# Reshaping a nanobody against a Lactobacillus acylphosphatase

Our target was an acylphosphatase from an unclassified Lactobacillus, possibly a single domain of it: METEKLLFSGRVQGVGFRYSCKIFADEIGLTGTIHNDSNGNVTAIVQGSQNLINKFTSELPNKISPWARIAKVERTKILDNPVYHDFRII

Our starting nanobody was this: QVQLAESGGGLVQPGGSLRLSCSASGGNFRVFTMGWYRQAPGKQRELVASIGPGDSTDTNYADSVKGRFTISRDNVEKRVYLEMNNLKPEDTAVYYCNAKGIFNDYWGQGTQVTVSS

Here is the predicted structure of the unmutated complex.
């Protein structure tokens, strides 16, 4: 069980990006949170197996709307996190 | 990842009954539309029955099985069932369990159903 912070840069606000992330996370069984940052980025906390987190980050560009564009994903491992039981937009 | 495993197939006489079961593991079972498909040799895979996500009671059936087959799901045990009654030789096929999401589509390995005298 791993927890990572994902920082998404690009055209990721106002384009349904967080909703697509929630749908995809729910289907593959990732839990955590996702929210818009004031600077136009999107921050997600994702929790699951390393393989699921890798699948989420690698396949997400093929799941999002054509108006969204991920320019960069910064991944940071997080230790000593609470356990997440669902995936929520906050 | 969702993994699906079917059971309950076999050989049965015309007019007989079988109950197929599909167990699911991984993912969030409740978000998927669950279904049974079948494929006879040399034919395209076809939808037999589907049931909507969560506690939905929305079901669809192929015309050829309507009134004879019943799909159901158990969200606690993460299982989907196909109750098959009044079986006919044309029901002979490999039956596949399917979990269909908005982004992902998962399949089992299939279970053989043979209806023969």
């Amino acid at each position: 069980m791993e927890t990572e912070k994902l920082l998404f840069s690009g055209r990721v606000q106002g384009v349904g990006f967080r909703y697509s992330c929630k749908i995809f996370a729910d289907e593959i069984g990732l839990t955590g949170t996702i929210h818009n940052d004031s600077n136009g980025n999107v921050t997600a906390i994702v929790q699951g197996s390393q393989n699921l987190i890798n699948k989420f980050t690698s396949e997400l560009p093929n799941k999002i709307s054509p108006w969204a564009r991920i320019a960069k994903v910064e991944r940071t491992k997080i230790l000593d996190n609470p356990v997440y039981h669902d995936f929520r937009i906050i | 990842q969702v993994q699906l495993a079917e059971s309950g197939g076999g050989l049965v006489q015309p007019g007989g009954s079988l109950r197929l079961s599909c167990s699911a593991s991984g993912g969030n079972f409740r978000v998927f539309t669950m279904g049974w498909y079948r494929q006879a040799p040399g034919k395209q895979r076809e939808l037999v029955a589907s049931i909507g996500p969560g506690d939905s009671t929305d079901t669809n059936y192929a015309d050829s099985v309507k009134g004879r087959f019943t799909i159901s799901r158990d969200n606690v045990e993460k299982r989907v069932y196909l109750e098959m009654n009044n079986l006919k030789p044309e029901d002979t096929a490999v039956y596949y369990c399917n979990a269909k999401g908005i982004f992902n589509d998962y399949w089992g390995q299939g279970t053989q159903v043979t209806v023969s005298s």

Numbering runs sequentially along each chain, not by an antibody scheme. All the structures and binding effects here were computed, and none was measured.

The site was mostly helical. Target S20, I23, F24 and K63 met the binder's CDR3, while target E27 hydrogen-bonded to that loop's backbone and lay against CDR1. Binder Q1 rested on target K55. Each mutant was built on the best design so far, which we'll call the template.

## N104->T and D105->N

We began in CDR3. Binder N104 hydrogen-bonded to target E27 through both backbone and side chain, while binder D105 had no lasting contact. Binding-wise, this mutant was predicted to be greatly improved, and it became the template.

T104 kept both bonds and also packed against target F24 and E27. Binder Y106 gained a bond to the E27 backbone, though binder V31 eased away. Threonine offers a hydroxyl and a methyl, which plausibly suited an acid beside an aromatic ring. Removing the charge at 105 may also have helped.

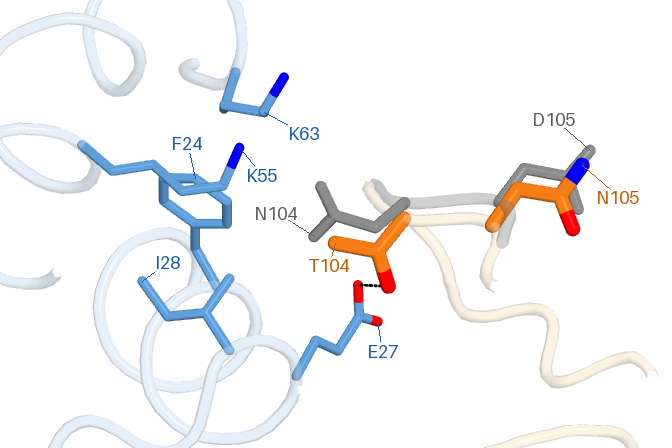
N104->T and D105->N near target F24, E27 and K63, with old side chains gray, new ones orange and target residues blue. The close-ups each come from a single predicted structure, whose polar contacts are dashed; the text goes by what most predictions agree on, which may be fewer bonds.

## G27->N and F103->Y

Binder G27, in CDR1, grazed target D26 and G29. Binder F103 lay against target S20, I23, F24 and K63. The prediction for this pair was a regression from the template.

Y103 gained a hydrogen bond to the target K63 backbone but lost S20. Binder N27 only brushed target H85, and binder N28 traded its contacts with target D26 for different hydrogen bonds. Either the added hydroxyl or the rearranged CDR1 could have been responsible.

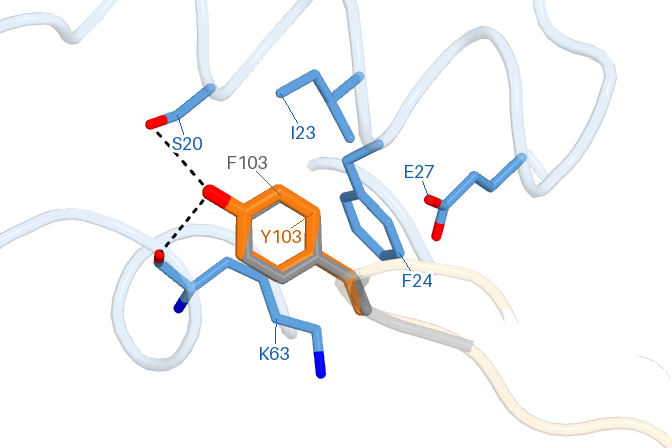
F103->Y among target S20, I23, F24 and K63.

## T104->R and Y106->T

Binder T104 touched target F24 and E27, and binder Y106 bonded to the E27 backbone. Computationally, this mutant bound far less favorably than the template.

No reliable pose emerged. Arginine might seem a natural partner for glutamate, but it may have been too long here, with target K55 nearby, and the tyrosine was removed too.

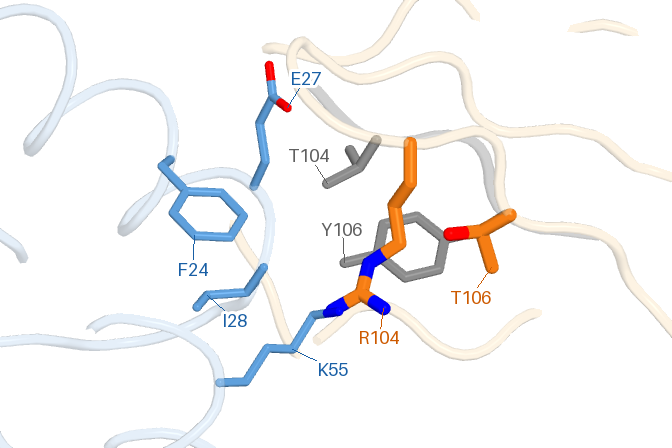
T104->R and Y106->T laid onto the template's pose, near target F24, E27 and K55.

## V31->I and Y106->R

Binder V31, in CDR1, skimmed target D26 and E27, while binder Y106 held its bond to E27. This form was predicted to grip the target less tightly.

I31 packed against both acids, but R106 found no steady partner. Binder N28 lost target D26, and binder T104 lost its packing on E27. The new contacts apparently did not repay those losses.

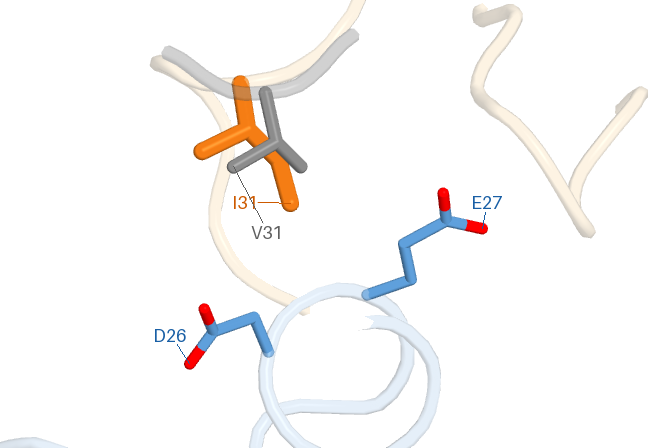
V31->I beside target D26 and E27.

## F103->I and T104->L

Binder F103 and T104 both leaned on target F24 and bonded to E27. With these mutations, the model suggested, binding would be compromised.

Both backbone bonds survived, but I103 lost target S20, and leucine could not replace threonine's side-chain bond. Binder Q1 and N28 also lost backbone bonds to the target. Hydrophobic character alone was seemingly not enough.

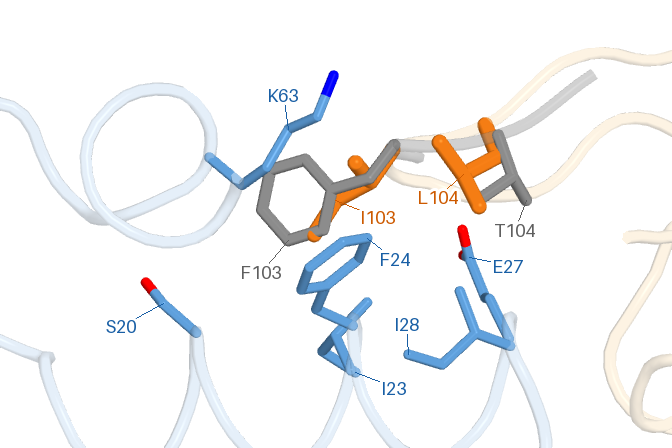
F103->I and T104->L against target S20, F24 and E27.

## G26->E and G101->S

Next came two binder glycines. G26, in CDR1, had no steady contact, and G101, in CDR3, just brushed target E27. Predicted binding was severely impaired.

The model could not place the binder with confidence. Glycine permits tight approaches and unusual backbone angles, and either loop might have needed that freedom.

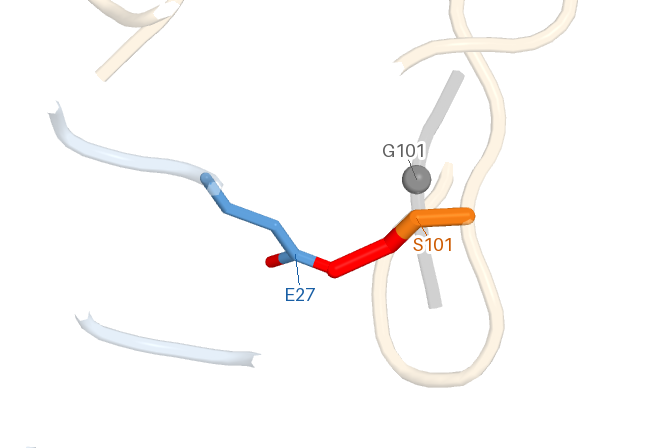
G101->S next to target E27.

## N28->Q and F32->L

In CDR1, binder N28 packed against target D26 and shared a backbone-to-backbone hydrogen bond with it. Binder F32 rested on target E27. The computed result was a large step back from the template.

Yet Q28 and L32 kept those contacts, and binder V31 regained E27. The contacts didn't explain this one.

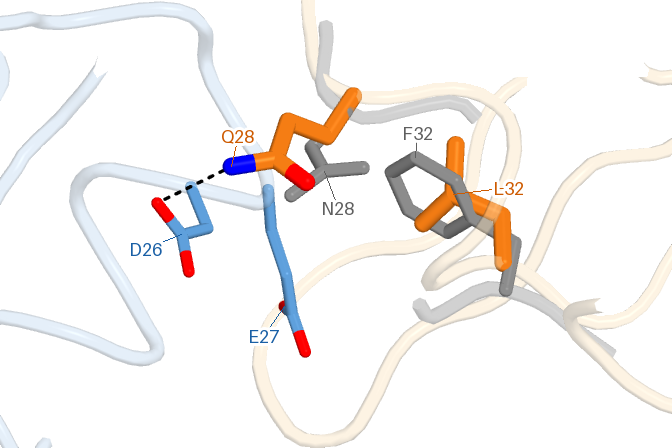
N28->Q and F32->L facing target D26 and E27.

## N28->W and T104->E

Here binder N28 was again the partner of target D26, and binder T104 that of F24 and E27. In the calculation, this mutant compared very unfavorably with the template.

It had no dependable pose. A glutamate at 104 would probably repel target E27, and tryptophan may have crowded the surface around D26.

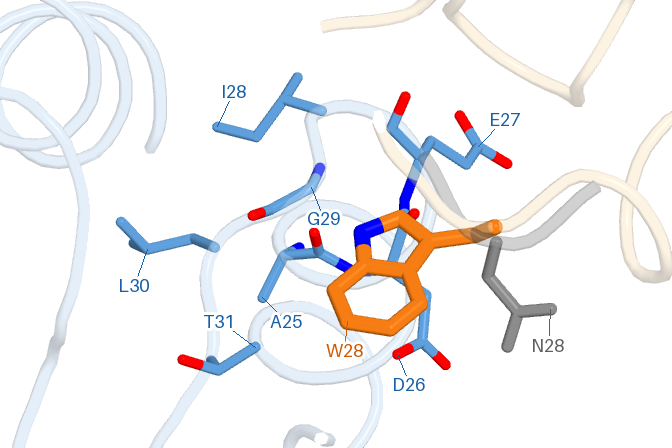
N28->W laid onto the template's pose, near target D26, E27 and G29.

## G101->I and I102->V

Binder G101 sat lightly against target E27. Its neighbor I102 packed on target I23 and bonded to E27 through its backbone. This form was expected to hold the target far less tightly.

Its placement was uncertain. Valine trims only one carbon from 102, so the branched side chain added at 101 seemed the likelier problem.

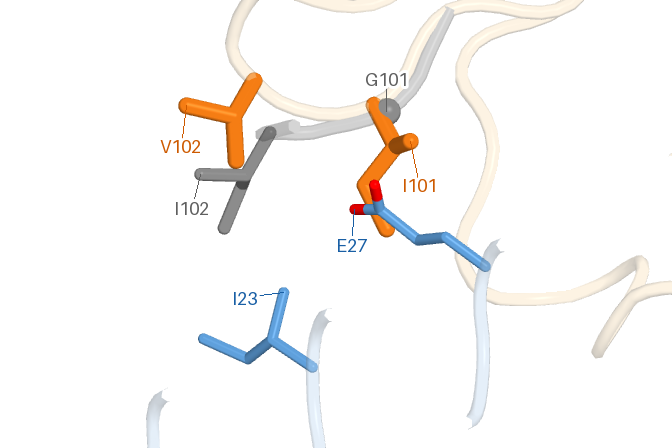
G101->I and I102->V laid onto the template's pose, by target I23 and E27.

## G27->H and G101->L

Binder G27 and G101 made only glancing contacts, the first near target D26 and G29, the second with E27. If both mutations were made, binding would probably be badly compromised.

Again no convincing pose appeared. Such light contacts may have marked tight spots with little room for a side chain.

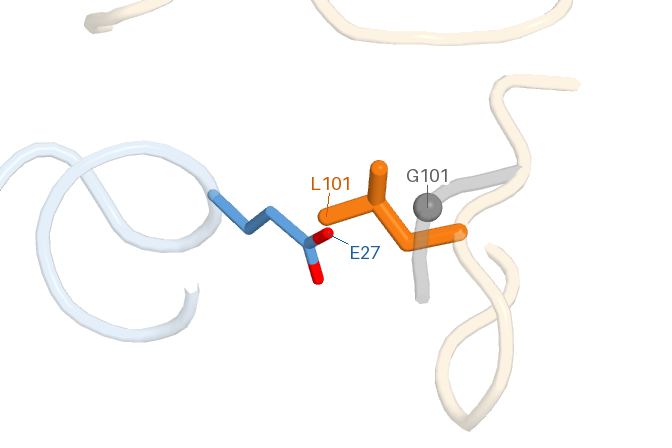
G101->L laid onto the template's pose, beside target E27.

## N28->K and D58->N

Binder N28 had its packing and backbone bond with target D26, while binder D58, in CDR2, had no steady contact. In predicted binding, this mutant was improved. It became the template, adding both mutations to T104 and N105.

K28 kept the D26 contacts, despite lying near the like charge of target K22, and N58 remained unengaged. Both mutations made the binder more positive, which might suit the acidic D26 and E27, but no new contact accounted for the gain.

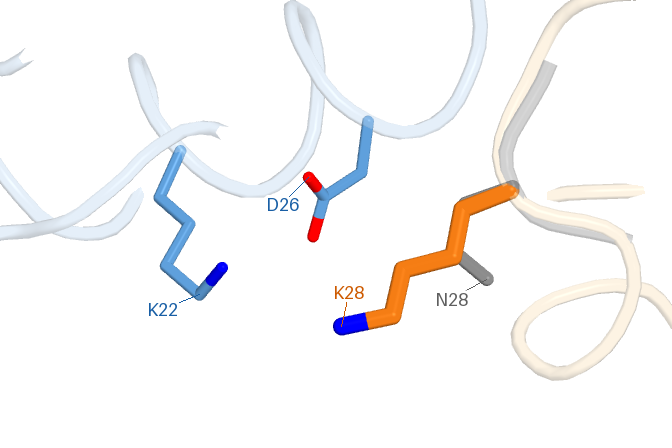
N28->K near target K22 and D26.

## G101->N and F103->L

Binder G101 grazed target E27, and binder F103 spanned target S20, I23, F24 and K63. The prediction here was a steep regression.

The model found no trustworthy pose. Asparagine may have crowded E27, while leucine would probably cover less of the patch than a ring.

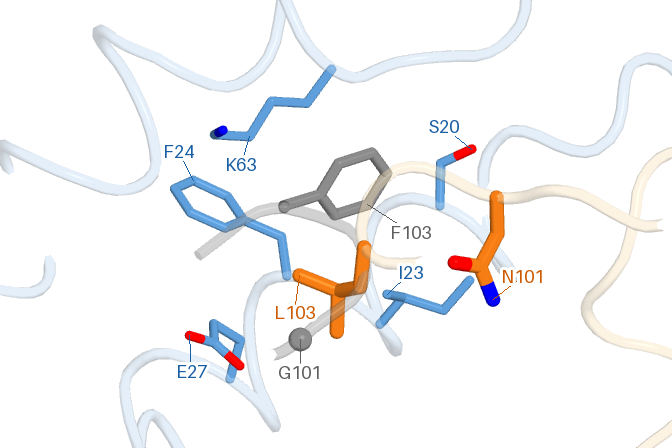
G101->N and F103->L with target I23, F24, E27 and K63.

## I102->T and T104->Y

Binder I102 lay on target I23, and binder T104 on F24 and E27. Computationally, this mutant bound much less favorably than the template.

T102 retained its contacts. Y104 reached target I28 and K63 and hydrogen-bonded to K55 and E59, but gave up threonine's side-chain contacts with E27. Binder Q1 lost target K55, and binder F103 lost S20. The large ring may have unsettled its neighbors, or polar T102 may have suited I23 poorly.

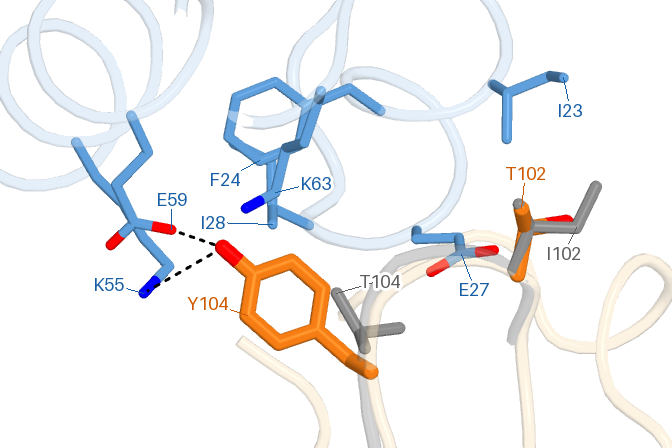
I102->T and T104->Y near target I23, F24, K55 and E59.

## G27->V and F32->D

Binder G27 skimmed the target from D26 to G29, and binder F32 leaned on target E27. This form's modelled grip was far weaker.

There was no confident placement. Aspartate would replace a ring with a negative charge beside E27, a likely repulsion, and valine could have strained CDR1.

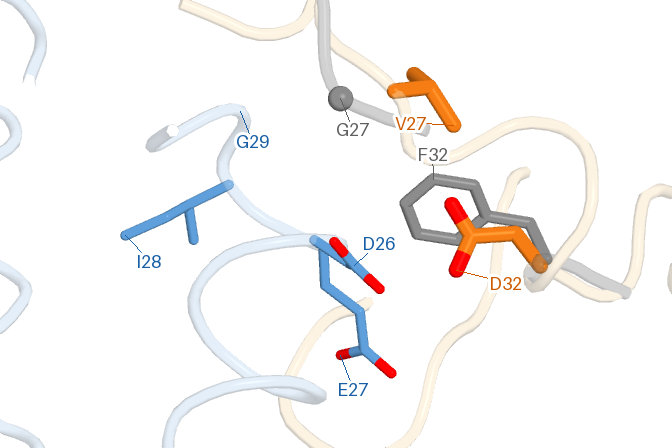
G27->V and F32->D laid onto the template's pose, near target D26, E27 and G29.

## G27->R and G101->A

Binder G27 and G101 both lay lightly against the target segment around E27. With these mutations, binding would probably be heavily compromised.

Binder R27 packed on target G29 and T31, and A101 on E27. However, binder K28 lost its backbone bond to target D26, and binder F103 slipped off S20. Filling these spaces seemed to displace more useful contacts.

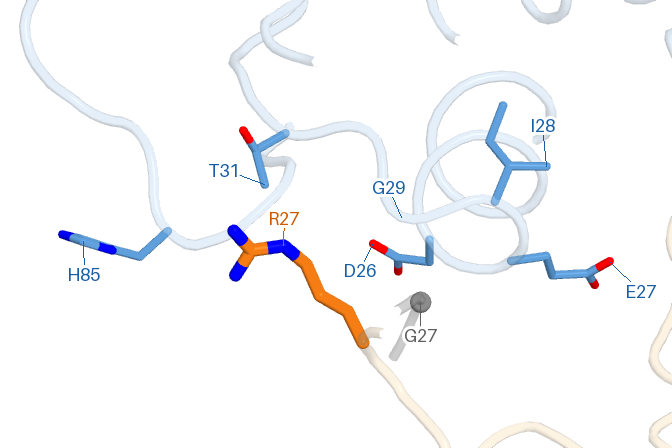
G27->R near target D26, G29 and T31.

## K28->V and I102->V

Binder K28 contacted target D26 and lay close to K22, while binder I102 packed on target I23. Binding was predicted to be essentially unchanged, so the template stayed.

Both valines kept the packing and backbone bonds, and the like-charge pairing disappeared. Position 28 therefore seemed not to need a charge. The tolerance of V102 also pointed to G101->I as the cause of that earlier pair's drop.

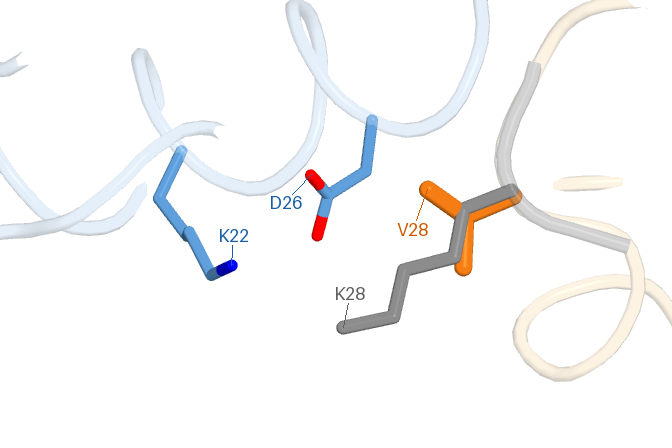
K28->V beside target K22 and D26.

## V31->N and F103->N

Binder V31 lightly touched target D26 and E27, and binder F103 covered the patch around I23 and F24. The computed verdict was a major regression.

No pose was reliable. A small polar amide probably could not replace the ring on that hydrophobic surface, although V31->N may have contributed.

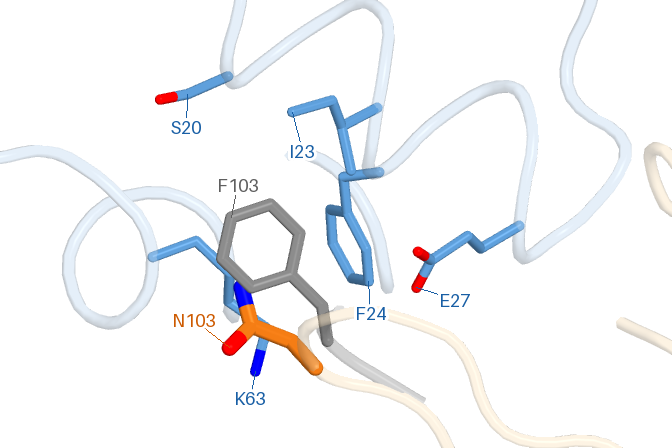
F103->N laid onto the template's pose, among target S20, I23, F24 and K63.

## The resulting design and its site

The best design carried N28->K, D58->N, N104->T and D105->N. It was predicted to bind far better than the start, with a confidently modelled interface.

Its sequence was: QVQLAESGGGLVQPGGSLRLSCSASGGKFRVFTMGWYRQAPGKQRELVASIGPGDSTNTNYADSVKGRFTISRDNVEKRVYLEMNNLKPEDTAVYYCNAKGIFTNYWGQGTQVTVSS

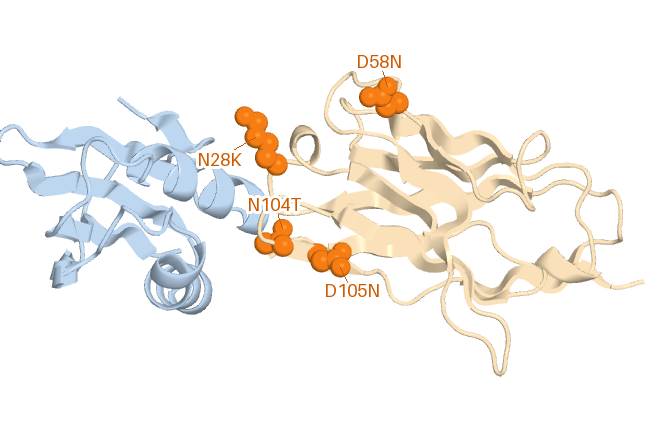
The whole final complex, with the target pale blue, the binder pale orange and the side chains changed from the start as orange spheres.

So what did this target want? The predictions favored a binder built around target E27, held by the backbone of binder 102 to 104, with Y106 bonding to its main chain and F32 lying against it. They favored a hydrophobic side chain at 102, isoleucine or valine, against target I23, and phenylalanine at 103 across target S20, I23, F24 and K63. At 104 they favored threonine, compact and able both to bond to E27 and to pack on F24. Binder 28 accepted lysine or valine while keeping its backbone bond to target D26, and binder Q1 supported the edge at target I28 and K55.

The predictions argued against replacing binder G27 or G101, putting long or bulky residues at 104, giving up F32, F103 or Y106, and bringing acids near target E27. Because mutations always came in pairs, each of these preferences remains an inference.